# Mutating a nanobody against YtxJ

The target is the bacillithiol system redox-active protein YtxJ from Acidobacteriota.

Target sequence: MPAEFKYLDTIEDFEELLEVSDERPVTVYKHSSTCGISAHLMEEMMAVDGKVNVVVVQRSRELSDHIARRSGIRHQSPQAFVFSGRKVRYQASHYAIDPSEINKNLKK

Starting nanobody, numbered sequentially along the chain: EVQLQESGGGLVQAGGSLRLSCAASGSIPSNSLMGWYRQAPGKQREVVAVIDSGGNAAYVDSVKGRFTISRDNAKNTVYLQMNSLKPEDTAVYYCNVMQSFRGGGSEWGKGTLVTVSS

Structure prediction before any mutation:
Amino acid sequence: MPAEFKYLDTIEDFEELLEVSDERPVTVYKHSSTCGISAHLMEEMMAVDGKVNVVVVQRSRELSDHIARRSGIRHQSPQAFVFSGRKVRYQASHYAIDPSEINKNLKK
Amino acid sequence: EVQLQESGGGLVQAGGSLRLSCAASGSIPSNSLMGWYRQAPGKQREVVAVIDSGGNAAYVDSVKGRFTISRDNAKNTVYLQMNSLKPEDTAVYYCNVMQSFRGGGSEWGKGTLVTVSS
């Protein structure tokens, strides 16, 4: 399934997405428009199956901070997560982000 | 509501060039990602290129080095310069303003047909 990018704007949006994660894994990607590797990682994320829920850090800092608190994982950008059952199944940052690993974790 | 109008498609021989344009109007969120998708006959719509408000662009591998996405933030317009066109680029091209998770409906235009003859 080809990648389709969607915004996550608010904490409420993210909490609803976590509810969806009870039924199927969901991908969250923190994007930084000012990070030097942003174009490269945005291209990598095109290989992720299905919806990629994008947080633009410069737009949604409160949401970005909430994800760190909710996940227990320090904020970084770029940063990718797969959530399932409201818990982190996969997390990576910067060049460690790997779309094939994301896709494996979406299939479980 | 966002309204999208694609233009610039047509029939071109392999090796040729086309420039697609998409004007978006209505309530467009600041920092929106804009992009181009395409749908070939019998295939699913696939992402071709996306660009953020800061000008960072990303491309699917099959078009890298041949296509260039750009945007004019003042006009809410996104462009796709397509060079060195190949028959496999034949598709209906759609522009898109990335909708929020909770946003109303898809932000798809009618599309513009690009046919590349061999």

All structures and outcomes here come from computational prediction, and none has been measured in a laboratory.

## Step 1: p.Met98Phe and p.Phe101Met

Both mutations lie in the nanobody's CDR3. Met98 rests against target Phe5, Lys6, Tyr7 and Val54, while Phe101 covers target Leu8, Asp13 and Leu17 and forms a backbone hydrogen bond with Tyr7.

Predicted affinity is essentially unchanged, so the starting design remains the reference, the best design so far. Phe98 reaches only target Phe5 and Tyr7, whereas Met101 keeps the old contacts and adds Glu16. Exchanging large hydrophobic side chains seems tolerable here, although opposing effects could cancel.

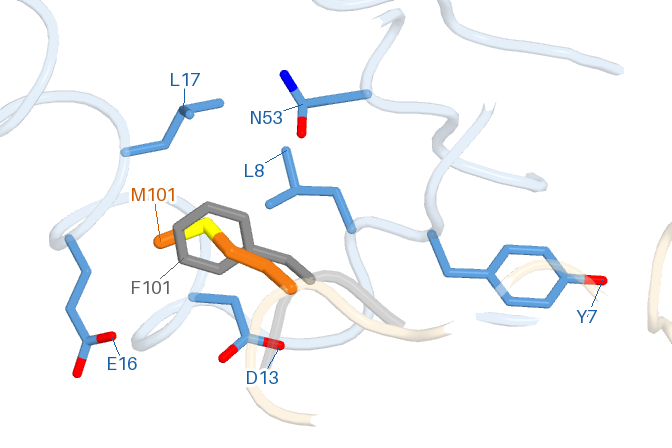
The p.Phe101Met mutation, with the old side chain gray, the new one orange, and target residues including Tyr7, Leu8 and Leu17 blue. Here and below, any dashes link polar atoms that lie close in one sampled model; the text follows the consensus of the predictions, so the two can differ.

## Step 2: p.Leu33Phe and p.Val50Met

Leu33 in CDR1 only grazes target Met42 and Val54. Val50 in CDR2 sits against target Phe5, Met42 and Met46.

The modelled interface improves, and both mutations enter the reference. Phe33 contacts target His31 and Met42, while Met50 retains Phe5 and Met46. The ring may fill space that leucine leaves empty, but neither mutation is tested alone here.

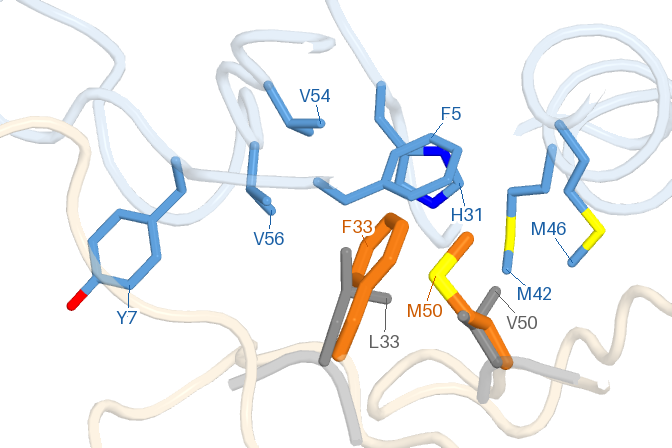
The p.Leu33Phe and p.Val50Met mutations near target Phe5, His31, Met42 and Met46.

## Step 3: p.Phe33Arg and p.Ser100Asp

Phe33 lies against target His31 and Met42, and Ser100 in CDR3 brushes target Lys6, Tyr7 and Asp13.

The variant ranks far lower and is discarded. It cannot be placed reliably on the target, so its contacts are unknown. Burying arginine's charge on a largely nonpolar surface is a plausible cost, though Asp100 could also contribute.

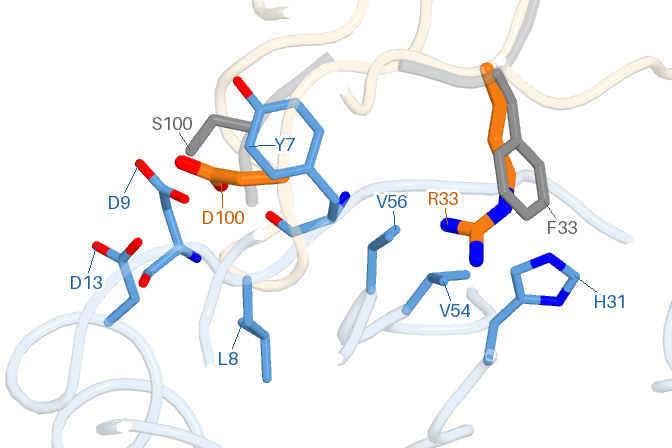
The p.Phe33Arg and p.Ser100Asp mutations laid onto the earlier pose, near target Tyr7, Asp13 and His31.

## Step 4: p.Phe33Asn and p.Gln99Tyr

The ring that meets target His31 and Met42 now gives way to a small amide. Gln99 in CDR3 pairs with target Tyr7 through a backbone hydrogen bond.

Predicted affinity falls sharply, and the reference stands. Again the binding position is too uncertain to interpret. The two polar replacements suggest that position 33 needs hydrophobic bulk, but Tyr99 might also disturb CDR3.

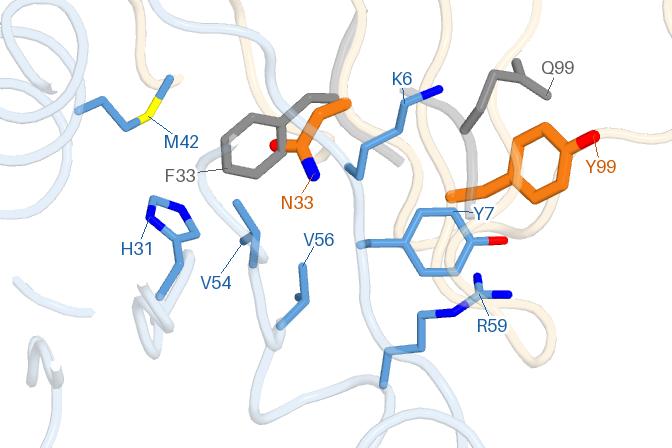
The p.Phe33Asn and p.Gln99Tyr mutations laid onto the earlier pose, near target Tyr7, His31 and Met42.

## Step 5: p.Ser100Asp and p.Ser106Gly

Ser100 has only glancing contact with target Lys6, Tyr7 and Asp13. Ser106, further along CDR3, has no consistent partner.

This pair ranks higher and is carried forward. Asp100 skims target Lys6 and Lys51, and Gly106 stays clear. The nanobody shifts: its Asn31 meets target Tyr7 and hydrogen-bonds to Asp9 and Arg59, while its Phe33 leaves target His31 and its Met50 leaves target Met46. The gain may come from this repositioning. Aspartate is evidently acceptable at 100, which points toward Arg33 as the problem in step 3.

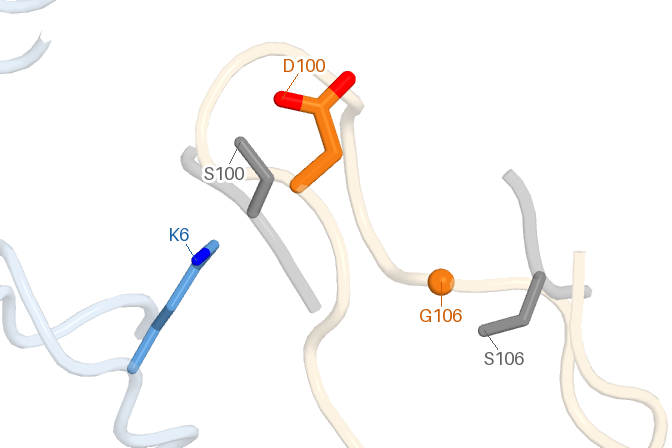
The p.Ser100Asp and p.Ser106Gly mutations, with target Lys6 and the old binder laid onto the new pose.

## Step 6: p.Met50Val

This mutation restores the original CDR2 residue. In the current pose, Met50 touches only target Phe5.

The modelled interface deteriorates markedly, so methionine stays. Val50 still touches Phe5, and nanobody Arg102 gains a salt bridge with target Asp13. However, nanobody Ala58 loses target Met46, and Asn96 loses its hydrogen bond to target Glu4. The longer side chain may support this particular pose, but its direct contacts do not explain so large an effect.

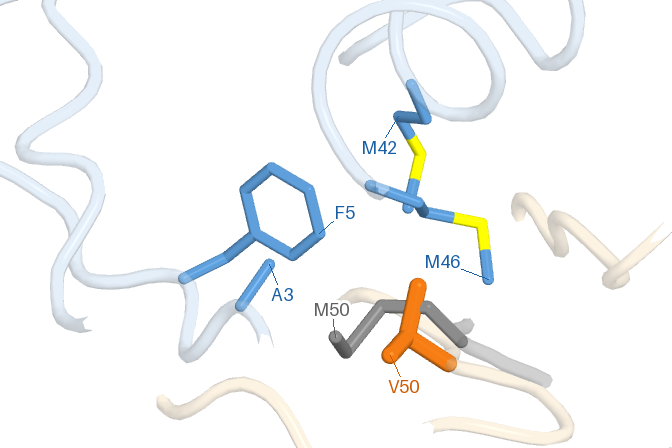
The p.Met50Val mutation near target Phe5, Met42 and Met46.

## Step 7: p.Pro29Asp and p.Asn31Asp

In CDR1, Pro29 has no lasting contact, while Asn31 touches target Tyr7 and hydrogen-bonds to Asp9 and Arg59.

The variant ranks about level with the reference and is not adopted. Both aspartates form salt bridges with target Arg59, but the pose moves and position 31 loses Tyr7 and Asp9. The new charge pairs may merely replace what is lost, especially as water weakens exposed salt bridges.

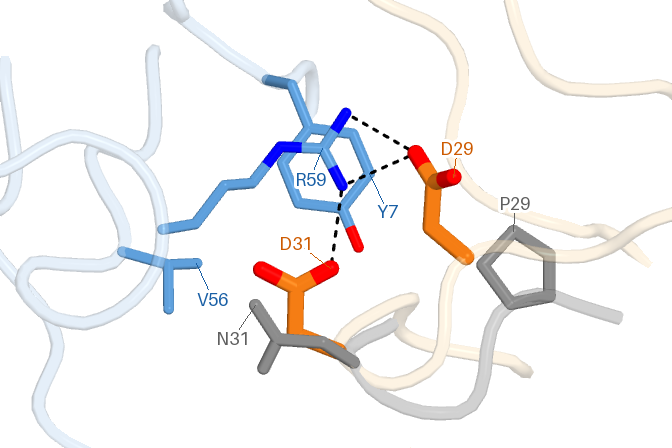
The p.Pro29Asp and p.Asn31Asp mutations near target Tyr7 and Arg59, with the old binder laid onto the new pose.

## Step 8: p.Asp100Ser and p.Gly103Thr

Both CDR3 residues make only fleeting contacts, Asp100 with target Lys6 and Lys51, and Gly103 with target Arg24 and Lys51.

Predicted affinity falls, and neither mutation is kept. Ser100 grazes target Lys6 and Tyr7, and Thr103 finds no regular partner. The pose changes, undoing the contacts that nanobody Asn31 gained in step 5. Asp100 may help hold that arrangement, or branched threonine may restrict the loop.

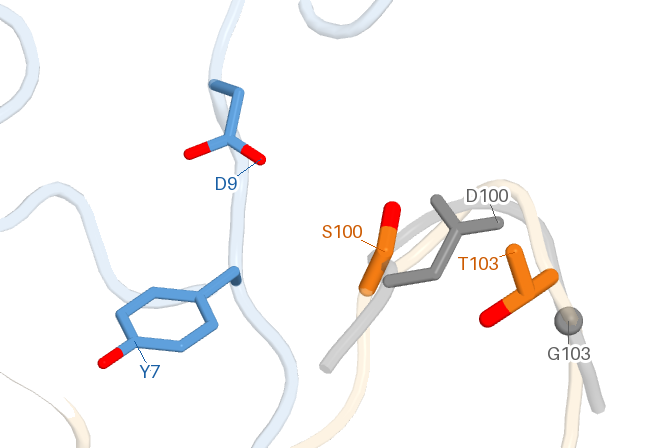
The p.Asp100Ser and p.Gly103Thr mutations near target Tyr7 and Asp9, with the old binder laid onto the new pose.

## Step 9: p.Phe33Tyr and p.Met50Phe

Phe33 currently contacts target Phe5, Lys6, Tyr7, Met42 and Val54, and Met50 adjoins target Phe5.

The design ranks much lower, leaving the reference in place. In a shifted pose, Tyr33 retains only target Tyr7, while Phe50 meets Phe5 and Met42. Nanobody residues 99 and 101 gain backbone bonds to target Tyr7, but Asn31 loses Tyr7 and Asp9. The added hydroxyl, the second ring or both may crowd the hydrophobic patch.

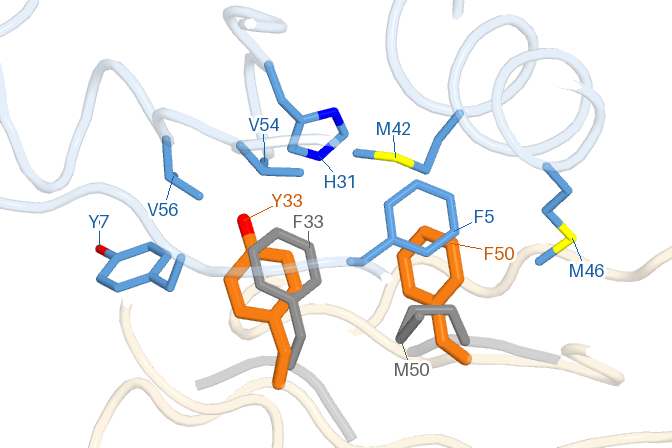
The p.Phe33Tyr and p.Met50Phe mutations near target Phe5, Tyr7 and Met42, with the old binder laid onto the new pose.

## Step 10: p.Asn31Phe and p.Gly105Ser

Asn31 contacts target Tyr7 and hydrogen-bonds to Asp9 and Arg59. Gly105 in CDR3 makes no persistent contact.

Predicted affinity rises, and this variant becomes the reference. Phe31 lies against target Val56 and Arg59, while Ser105 just reaches Glu4. As the nanobody resettles, its Pro29 meets target Tyr7, and its Phe33 and Asp52 engage target His31. A ring suits valine and the flat face of arginine, making Phe31 the likelier contributor, although the two mutations are not separated.

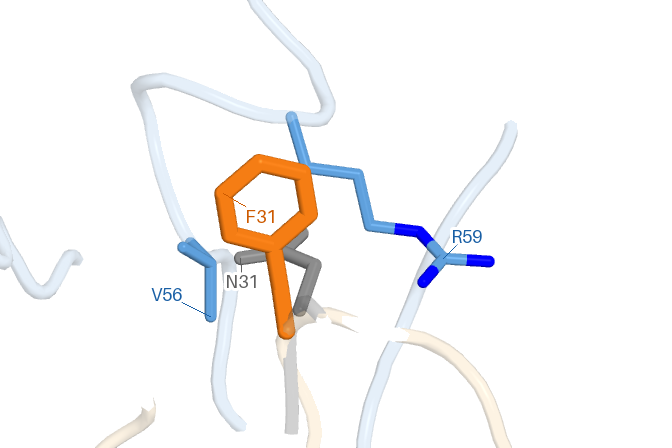
The p.Asn31Phe mutation beside target Val56 and Arg59, with the old binder laid onto the new pose.

## Step 11: p.Met50Val

The mutation from step 6 is repeated on the new reference, where Met50 touches both Phe5 and Met46 of the target.

This time the modelled interface improves, and valine is kept. Val50 holds both contacts and adds target Met42, although nanobody Tyr59 loses a backbone hydrogen bond to target Glu43. The compact side chain seems to fit this pose more closely. The same mutation can thus have opposite effects in different backgrounds.

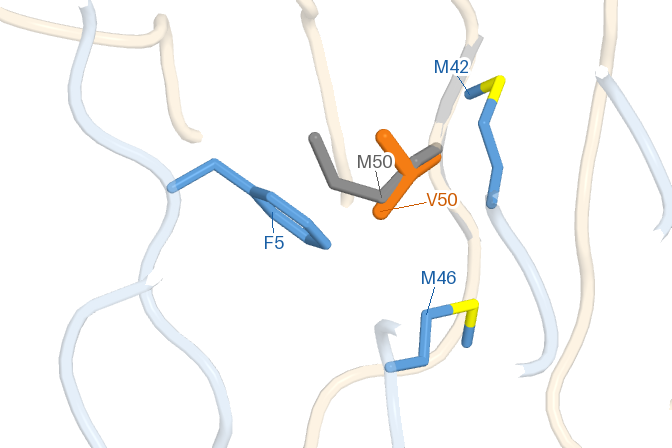
The p.Met50Val mutation among target Phe5, Met42 and Met46.

## Step 12: p.Asn56Asp and p.Gly103Ser

Asn56 in CDR2 hydrogen-bonds to the backbone of target Ser33 and touches Ala39. The Gly103 backbone bonds to target Lys6 and Lys51.

Predicted affinity holds steady, and the reference is retained. Asp56 loses the hydrogen bond, perhaps because aspartate lacks asparagine's amide donor, and keeps only light contacts. Ser103 bonds to both target lysines. The changes may be individually minor or may offset each other.

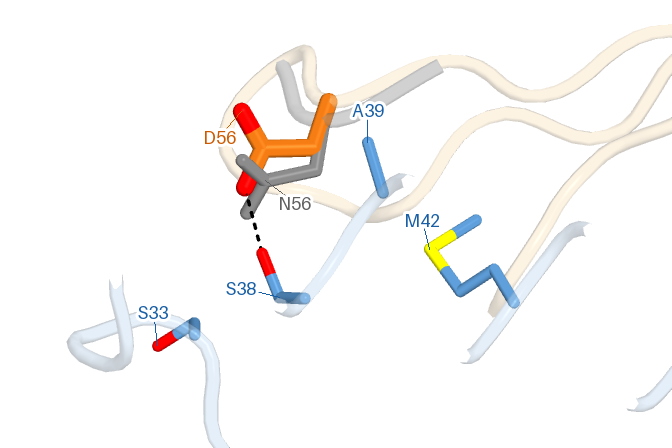
The p.Asn56Asp mutation near target Ser33, Ser38, Ala39 and Met42.

## Step 13: p.Met98Asp and p.Phe101Ser

Met98 nestles among target Phe5, Lys6, Tyr7 and Val54. Phe101 spans target Leu8, Asp13, Glu16 and Leu17 and bonds to the Tyr7 backbone.

The modelled interface deteriorates severely, and the pair is dropped. Asp98 touches target Lys6 and bonds to the Tyr7 backbone, but Ser101 only brushes Lys6. The pose slips, costing contacts in CDR1 and CDR2 as well. Together with step 1, this suggests that CDR3 needs hydrophobic bulk at one or both positions.

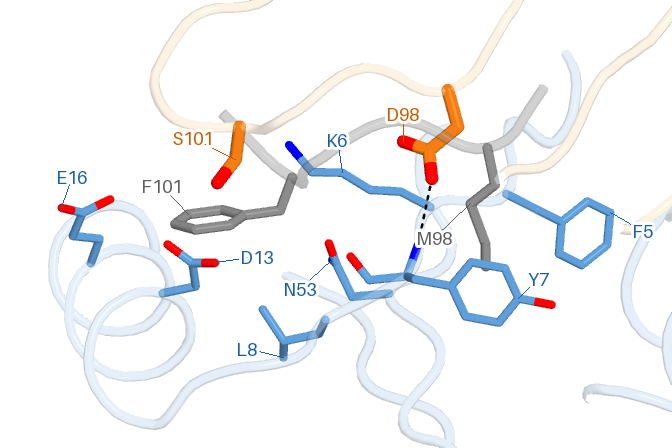
The p.Met98Asp and p.Phe101Ser mutations near target Phe5, Lys6, Tyr7 and Leu8.

## Step 14: p.Ser32Thr and p.Phe101Arg

Ser32 in CDR1 has no stable partner, whereas Phe101 covers target Leu8 and Leu17 beside the acidic Asp13 and Glu16.

The variant ranks lower and is set aside. Thr32 grazes target Tyr7. Arg101 keeps the backbone bond and both leucine contacts and forms a salt bridge with target Asp13, while nanobody Val50 loses target Met46. A charge beside the leucines may cost more than the bridge returns, though Thr32 cannot be excluded.

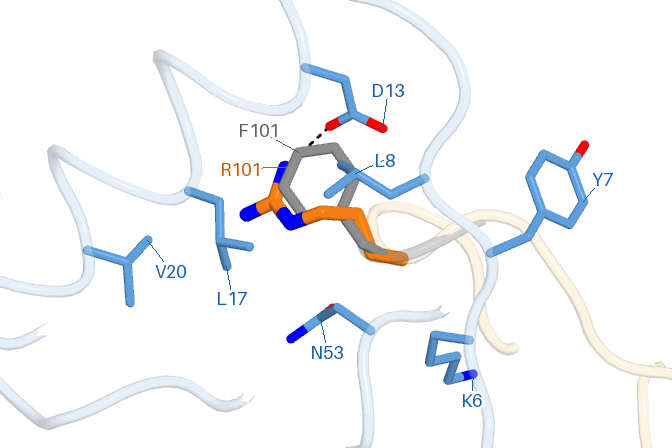
The p.Phe101Arg mutation near target Leu8, Asp13 and Leu17.

## Step 15: p.Phe33Ile and p.Asp52Tyr

Phe33 fits against target Phe5, His31 and Val54. Asp52 in CDR2 hydrogen-bonds to target His31 and touches Met42.

Predicted affinity falls steeply, so both reference residues stay. Ile33 has no sustained contact, and Tyr52 leans on target His31 and Met42 without the hydrogen bond. Nanobody Phe31 also loses target Val56. Hydrophobicity alone may not replace the ring's reach at 33, but the lost bond could matter as much.

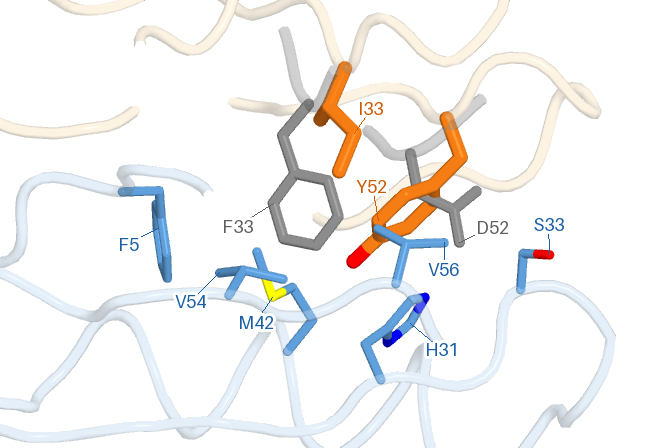
The p.Phe33Ile and p.Asp52Tyr mutations near target Phe5, His31, Met42 and Val54.

## Step 16: p.Asp100Thr and p.Gly103Lys

Asp100 touches target Tyr7 and lies near the like charge of Asp13. Gly103 makes backbone bonds to target Lys6 and Lys51.

The ranking hardly moves, and the reference is unchanged. Thr100 keeps the Tyr7 contact without the charge repulsion, while Lys103 bonds only to Lys6. Relief at one position may balance the loss at the other.

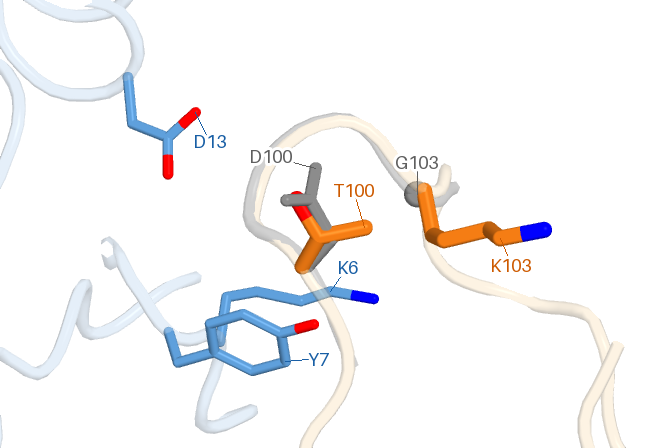
The p.Asp100Thr and p.Gly103Lys mutations near target Lys6, Tyr7 and Asp13.

## What the predictions favor

The best design comes from step 11. It ranks far higher than the start, with a confidently predicted interface, and carries p.Asn31Phe, p.Leu33Phe, p.Ser100Asp, p.Gly105Ser and p.Ser106Gly.

Final sequence: EVQLQESGGGLVQAGGSLRLSCAASGSIPSFSFMGWYRQAPGKQREVVAVIDSGGNAAYVDSVKGRFTISRDNAKNTVYLQMNSLKPEDTAVYYCNVMQDFRGGSGEWGKGTLVTVSS

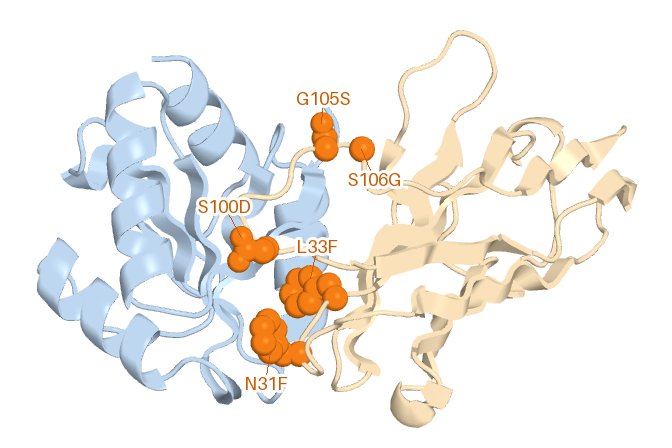
The final complex, with the target pale blue, the binder pale orange and side chains that differ from the start as orange spheres.

The predictions favor hydrophobic coverage of the target's strands and adjoining helices. Nanobody Phe31 covers target Tyr7, Val56 and Arg59, and Phe33 meets target Phe5, His31 and Val54. Position 50 needs a nonpolar side chain matched to the pose, here valine against target Phe5, Met42 and Met46. Positions 98 and 101 favor methionine or phenylalanine, facing target Phe5 and Tyr7 and the Leu8 and Leu17 patch, respectively.

Polar contacts frame this core. The CDR3 backbone bonds to target Lys6, Tyr7 and Lys51, nanobody Asp52 bonds to target His31, and nanobody Arg102 pairs with target Asp13 and Glu16.

The changes to avoid, all judged from paired mutations, are replacing Phe33 and putting small polar or charged residues at 98 and 101. Extra salt bridges bring no predicted gain in these variants, and any mutation needs reassessing once the pose moves.